# An antibody Fv at the surface of a Bacteroidota thioesterase

The starting design was a 223-residue antibody Fv set against a thioesterase from Bacteroidota, with the heavy chain making most of the contacts. All structures and binding outcomes described here came from computational prediction, and none was measured.

Target, possibly one domain of the protein: MNKEIDRMTIDEINSACKDTFMELLGIEFTAATESSLEARMPITPKLYQPMEVVHGGALISLAESVGSAASFLLVDPDKFNVLGSSVNSQHLAPARKGTLTAKATLLVKADFKHIWDVKIEDDTGKLISISRVTNSIKPRKPEELR

Starting Fv: VH: QVQLQESGPGLVKPSETLSLTCTVSGFSFKYYRWHWVRQAPGKGLEWLGVITHDGVAGYNTPFTSRLTISVDTSKNQFSLKLSSVTAADTAVYYCARTFYGPIDHWGQGTLVTVSS VL: EIVLTQSPDFQSVTPKEKVTITCRASQSVDDDLHWYQQKPDQSPKLLIKHASFPTSGIPSRFSGSGSGTDFTLTINSLEAEDAATYYCQQDYKLPWTFGQGTKLEIK

Here is the predicted structure of the unmutated complex.
Amino acid sequence: MNKEIDRMTIDEINSACKDTFMELLGIEFTAATESSLEARMPITPKLYQPMEVVHGGALISLAESVGSAASFLLVDPDKFNVLGSSVNSQHLAPARKGTLTAKATLLVKADFKHIWDVKIEDDTGKLISISRVTNSIKPRKPEELR
Amino acid sequence: QVQLQESGPGLVKPSETLSLTCTVSGFSFKYYRWHWVRQAPGKGLEWLGVITHDGVAGYNTPFTSRLTISVDTSKNQFSLKLSSVTAADTAVYYCARTFYGPIDHWGQGTLVTVSS
Amino acid sequence: EIVLTQSPDFQSVTPKEKVTITCRASQSVDDDLHWYQQKPDQSPKLLIKHASFPTSGIPSRFSGSGSGTDFTLTINSLEAEDAATYYCQQDYKLPWTFGQGTKLEIK
């Protein structure tokens, strides 16, 4: 079996983000493994808070996006829905130029809960934030065919 | 780039079974829902049914007794079998894809004519 | 089953005119009503989703409105390339249904 055919490709993931909040923020997914997902977010002034550094909420949004997408790729979408439950973030350094890279790494895969560790770094490898993203994994009814 | 391509016989005799296959390329199969829609010449669109990657299908009411939709995930294919066809089943048959919303991709369509 | 009735069935229109196509559902479909464009000898193409949201790449002259049972597709300044048949479609409840279609021609 070709594993890459059984999982969304990076191009498919990014295509699914058209006309969504991820596109609005400029989030682009770049790499996936069985236990990780990476994305980039180029910094523009529209991501700033008034002191001209990236808004903490934009960092949280990047972390949540990558963690939620990572859970979506892990489950059978015909049997489960993925819902965001919580994000806990520590903002460690400011960022104002270049591109941010987020990597979600799987910490917990339980029957109805996933927990991801998400690190966001700048172009120099400096750690900008660390987040813990928790997703609820809820069964779908078999007759939902939408 | 994504492609959905219908294949199968273009001519089917009355009372026989119409059989079509849709081959999906460029996409993972399991993240989407897979549909059949048809259009009789000069007429509107008619939804026939949907299937999931693990074989759960739903059908339009007039077709529940004669239509089977099936899936072969190892080939990235899903198929349509419509039994006991008549001239009324002459149509262009489309396969289509959804992702949590309306149909976002259509095959090119294949004309199937039911005729002696 | 939810019946979708479009109006008009056919309309001949002059370029630059505003065109309005309606779709009435036999029962509420909330905003689970979508519009497709089908040019001659082509597959349908998604135009408007969820009543009012244009898809990527659709010209800004296309807009959709409505909720519940009454829906409208508007083309604010018709262009020659807009000659096509337009279908509404609901995915609120199985079985999915389409309207009968509205054919637009250019005068």

Binder residues carry the prefix HC (heavy chain) or LC (light chain), and unprefixed residues belong to the target. Numbering runs sequentially along each chain and follows no antibody scheme.

HC Y31, HC F99 and HC Y100 covered a hydrophobic patch formed by M8, A16, F72 and L73, while HC S28 and HC Y32 hydrogen-bonded to nearby E12. CDR-H2 faced an acidic loop carrying D76 and D78. HC R33 formed a salt bridge with D78 and held the backbone of the C-terminal tail from E144 to R146. LC S56 hydrogen-bonded to D19.

## The aromatic contacts and their surroundings

HC Y100F left predicted binding essentially unaffected and was not kept. Either ring packed against F72, suggesting that the hydroxyl of this CDR-H3 tyrosine contributed little in the starting design.

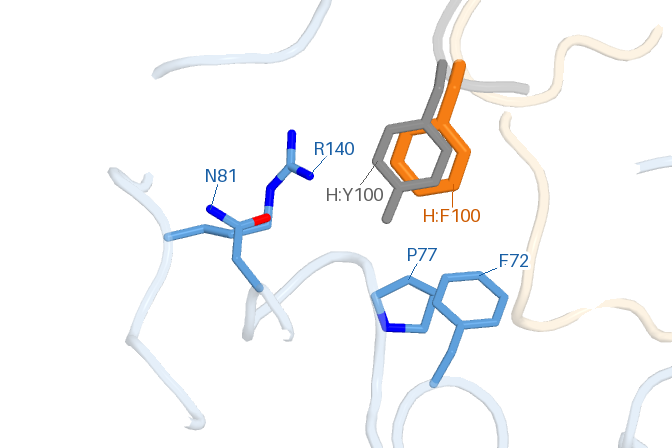
HC Y100F, with the old side chain in gray, the new one in orange and target F72, P77, N81 and R140 in blue. These views use one predicted model apiece and draw its polar contacts as dashes; only those that persist from model to model count as bonds in the text.

The mutant combining HC G26M/Y32V/D54E with LC S56G fell far below the starting design in predicted binding. No reliable pose emerged. The edits removed side chains that had hydrogen-bonded to E12 and D19, replaced a flexible CDR-H1 glycine and lengthened an acid beside D76 and D78. Any of these could have contributed.

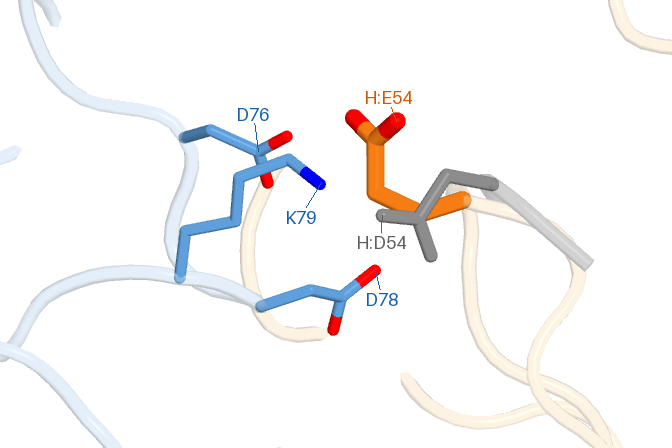
HC D54E laid onto the earlier design's pose, beside target D76, D78 and K79.

HC Y31H/F99W was predicted to make the Fv bind far worse, and the complex could not be modelled with confidence. Both original rings had rested on M8 and F72. The smaller, more polar histidine may have covered this patch poorly, or tryptophan may have been too large for it.

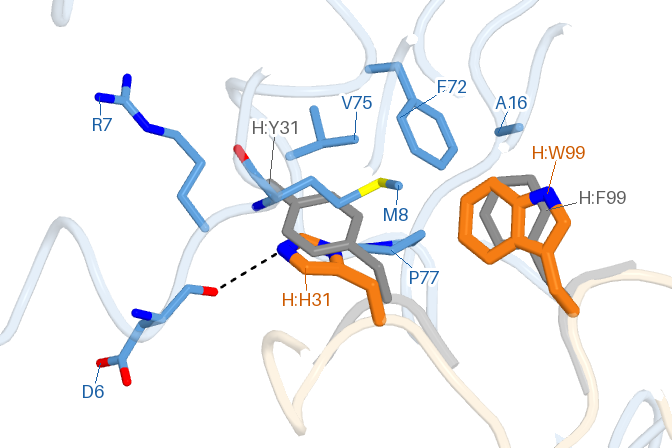
HC Y31H/F99W with target residues including M8, A16, F72 and P77.

## CDR-H2 and the light-chain contacts

For HC T52F, the prediction was much poorer binding, with no dependable pose. The compact threonine had lain against D78, and a rigid phenyl ring was plausibly a poor neighbour for that carboxylate in both size and polarity.

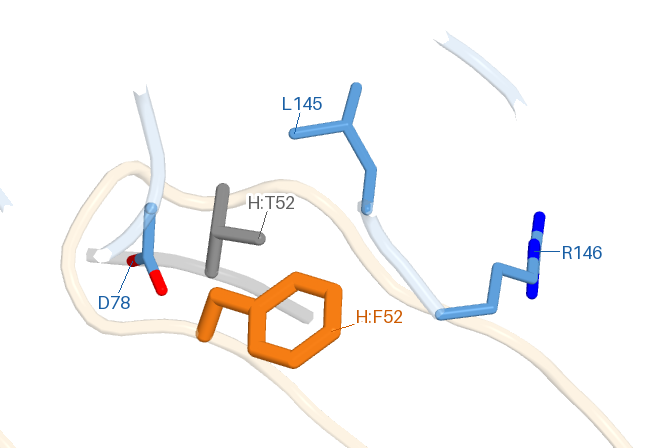
HC T52F beside target D78, L145 and R146.

HC G58F outperformed the starting design in predicted binding and became the best design so far. Where glycine had only grazed L145, the ring packed against P142 and E143. HC V56 also reached P142, and HC Y100 gained packing and a hydrogen bond with R140. Broader coverage of the tail apparently outweighed the loss of hydrogen bonds from HC R33 to the L145 backbone and from HC H53 to D76.

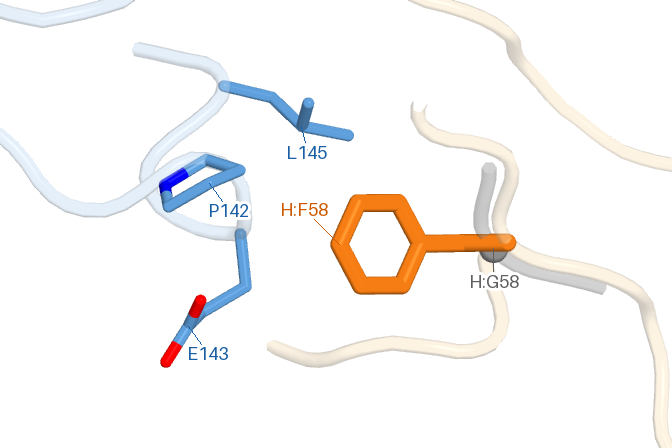
HC G58F beside target P142, E143 and L145.

With LC T55V, the Fv was expected to bind about as before, and the edit was set aside. This CDR-L2 threonine had made no lasting target contact, and valine merely brushed D19. A new hydrogen bond from HC K30 to the D6 backbone brought no evident benefit.

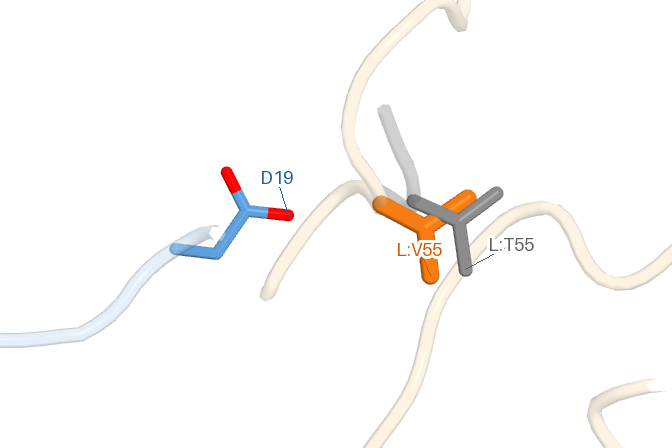
LC T55V near target D19.

The computed result of pairing HC H53K with LC T55V was improved binding, and both edits were carried forward. Histidine had packed and hydrogen-bonded with D78, whereas lysine formed salt bridges with both D76 and D78. Elsewhere, LC S56 gained packing on K18 and HC Y32 lost its packing on E12. Since the valine stayed off the target and had been neutral alone, the gain probably came from lysine, whose flexible, positively charged side chain suited the paired acids.

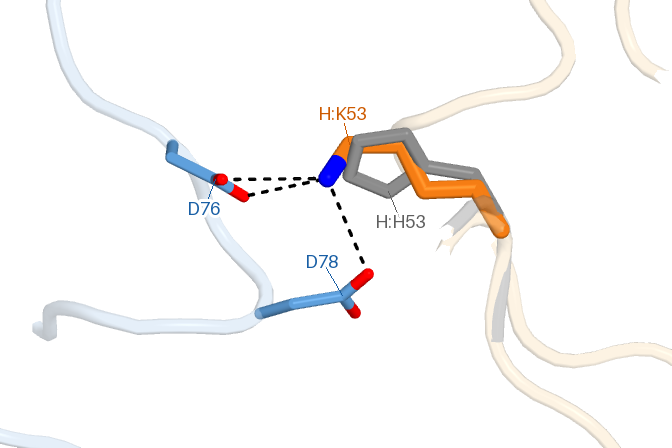
HC H53K beside target D76 and D78.

HC T52R underperformed the best design so far by a wide margin in the prediction. The pose shifted, threonine's packing on D78 disappeared, and arginine found no stable partner. HC Y32 also lost its hydrogen bond to E12. Adding positive charge near the acidic loop was evidently not enough, perhaps because the long side chain lacked room.

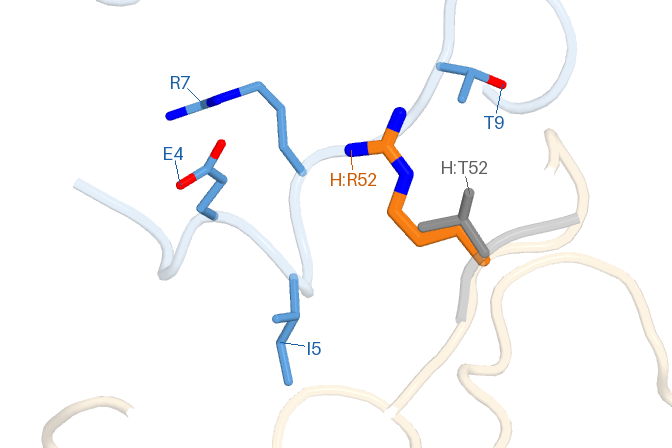
HC T52R with the earlier binder laid onto the mutant's pose, showing target E4, I5, R7 and T9.

HC K30G/T52R/F58A with LC L94F made the Fv bind better in the model, and this mutant became the best design so far. HC R52 now kept the packing on D78, added packing on L145 and hydrogen-bonded to the backbone of P142 and E144. LC F94 settled against L145, which leucine had only skimmed, and HC R33 gained hydrogen bonds to the backbone of L145 and R146. In exchange, HC G30 gave up lysine's packing on D6, and HC A58 gave up the ring's packing on P142 and E143.

Arginine thus fared very differently with different neighbours. One reading is that removing the HC F58 ring opened a path to the tail, although no mutant separated that edit from the others.

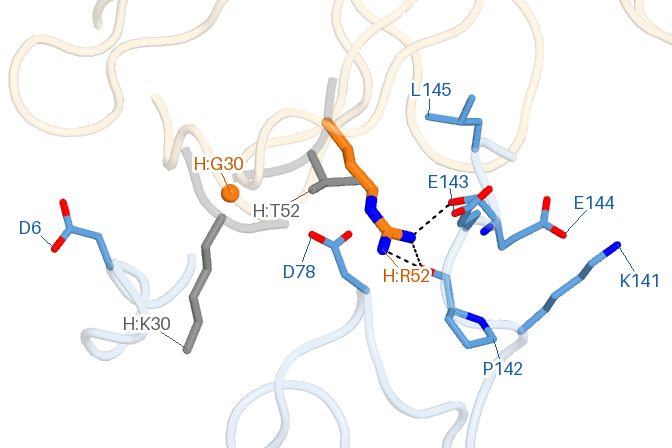
HC K30G/T52R with target D6, D78 and the stretch from K141 to L145.

## The hydrophobic patch and its polar rim

HC S28T/Y31F/Y100N with LC K93G gave much poorer predicted binding. HC T28 preserved serine's hydrogen bonds, but HC F31 no longer packed on I5, R7 or L73, and HC N100 lost tyrosine's contacts with F72 and R140. HC F99 also came away from F72. LC G93 gave up only a glancing contact with R146, which gained a salt bridge to LC D32. Thinner cover over the hydrophobic patch was a likely cause, though no single edit could be blamed.

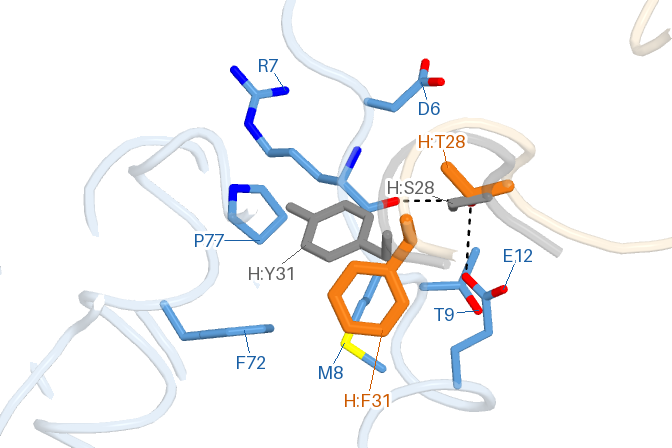
HC S28T/Y31F with target residues including R7, M8, E12 and F72.

Against the best design so far, HC R52S/F99V was predicted to fall far short, and its placement was uncertain. Serine probably could not span the distance to the tail backbone as arginine had, while valine offered much less surface than phenylalanine to M8, A16 and F72. The two effects could not be separated.

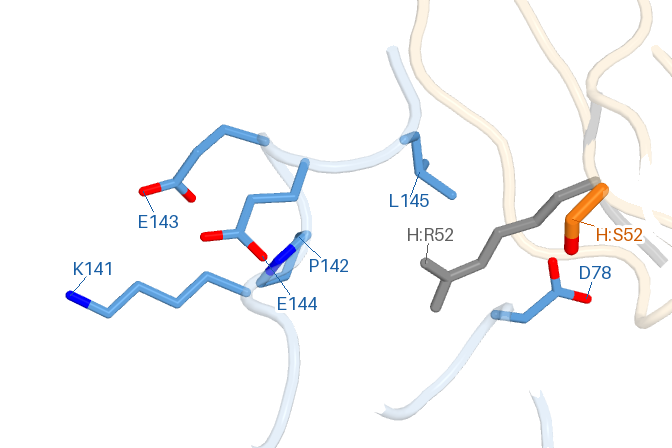
HC R52S with target D78 and the stretch from K141 to L145.

HC Y31F alone was predicted to make the Fv bind worse and was not retained. The ring still packed on R7, M8, F72 and P77 and gained D6, but it lost I5 and L73. HC K53 also lost contact with I5. The hydroxyl may have helped to position the ring, although its hydrogen bond to the L73 backbone in the starting design was no longer seen in the best design so far.

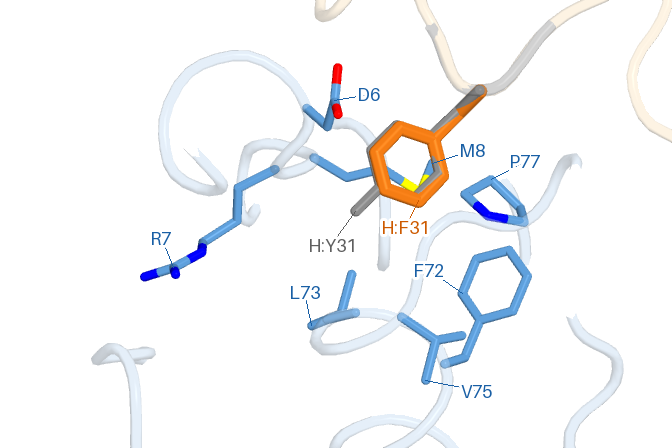
HC Y31F among target D6, R7, M8, F72, L73, V75 and P77.

The prediction for HC S28V/V50T with LC K93P/F94I was much weaker binding, without a trustworthy pose. HC S28 had hydrogen-bonded to E12 and the R7 backbone, and valine had no hydroxyl to offer. HC V50 and LC F94 had both packed on L145, so that leucine's surroundings changed as well, while proline may have strained CDR-L3. The individual contributions remained unresolved.

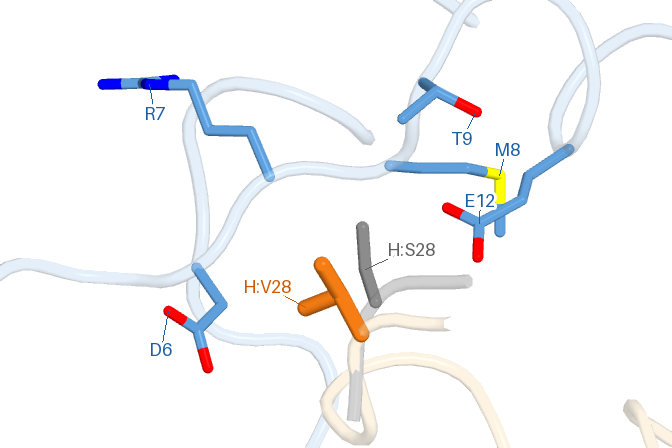
HC S28V beside target D6, R7, M8, T9 and E12.

## CDR-H1 between the helix and the tail

HC R33F with LC D91T trailed the best design so far by a large predicted margin, and no convincing complex was obtained. Phenylalanine could reproduce neither arginine's salt bridge with D78 nor its hydrogen bonds to the tail. LC D91 had bonded to R146 through its backbone, so any effect of threonine there was harder to infer.

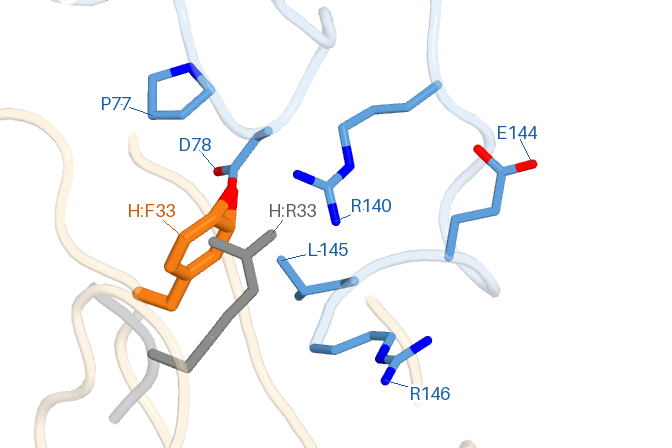
HC R33F with target P77, D78, R140, E144, L145 and R146.

With HC F27H/Y32G/A57W and LC F94A, the Fv was modelled to bind far worse and in a different pose. HC G32 kept only a trace of tyrosine's contact with E12, and LC A94 lost the packing on L145. The other two positions had been marginal and remained so, with HC H27 off the target and HC W57 grazing I5. Removing rings from two separate parts of the interface may have unseated the Fv.

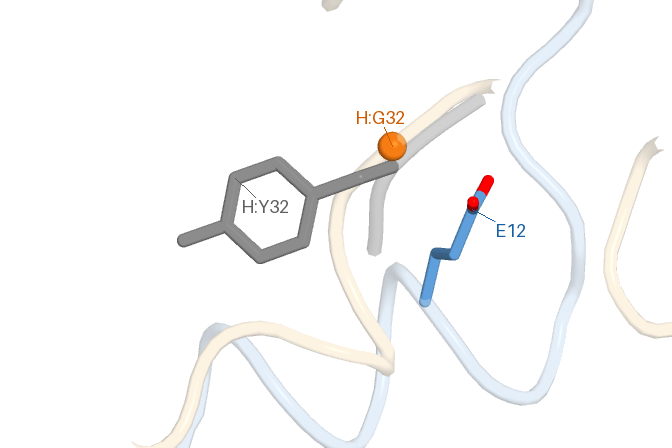
HC Y32G and target E12, with the earlier binder laid onto the mutant's pose.

For HC R33H/R52E/A57S with LC K93S, the computed outcome was much poorer binding, with no well-defined pose. Both arginines had engaged D78 and the tail backbone, whereas the residues changed to serine had scarcely met the target. The loss of positive charge, together with a new carboxylate near D78, offered the likeliest explanation.

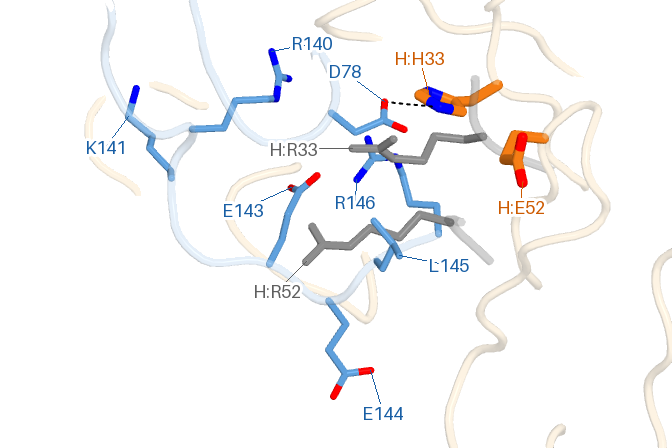
HC R33H/R52E with target residues including D78, E144, L145 and R146.

HC R33M on its own greatly underperformed the best design so far in the prediction and could not be placed reliably. Methionine retained a long, flexible chain that might have packed on L145, but it lacked the guanidinium group. This single edit suggested that arginine's charge and hydrogen bonds were what mattered, despite the like charge of nearby R140.

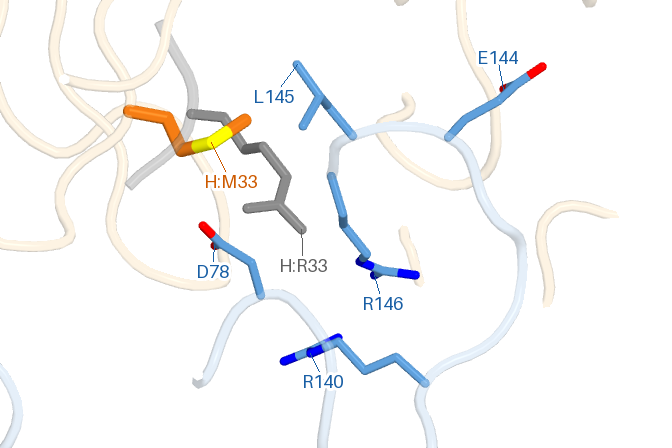
HC R33M beside target D78, R140, E144, L145 and R146.

## The interface as a whole

The best design overall carried HC K30G/T52R/H53K/G58A and LC T55V/L94F relative to the start. Its predicted binding was far better than that of the starting design, and its interface was modelled with confidence.

Final Fv: VH: QVQLQESGPGLVKPSETLSLTCTVSGFSFGYYRWHWVRQAPGKGLEWLGVIRKDGVAAYNTPFTSRLTISVDTSKNQFSLKLSSVTAADTAVYYCARTFYGPIDHWGQGTLVTVSS VL: EIVLTQSPDFQSVTPKEKVTITCRASQSVDDDLHWYQQKPDQSPKLLIKHASFPVSGIPSRFSGSGSGTDFTLTINSLEAEDAATYYCQQDYKFPWTFGQGTKLEIK

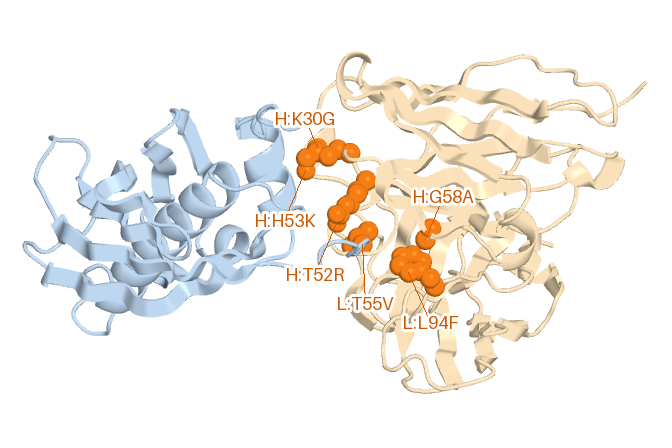
The final complex, with the target in pale blue, the binder in pale orange and the side chains that differ from the start as orange spheres.

At the acidic loop and tail, the predictions favored long, positively charged side chains: HC R33 linking D78 to the tail backbone, HC K53 pairing with D76 and D78, and HC R52 bonding to the backbone of P142 and E144. HC R52 was favored only in the company of HC G30, HC A58 and LC F94. With threonine at HC position 52, a ring at HC position 58 offered another way to reach the tail.

They also favored aromatic cover over the patch around M8 and F72 from HC Y31, HC F99 and HC Y100, with tyrosine preferred to phenylalanine at HC position 31. The best design kept hydroxyl-bearing HC S28 and HC Y32 against E12, and nonpolar HC V50 and LC F94 against L145, although these positions were only tested in combinations.

The changes most clearly disfavored were replacing HC R33 and putting a bulky residue at HC position 52 with no accompanying edits. Combinations that shrank the interface aromatics or placed more negative charge beside D78 also fared poorly in the predictions.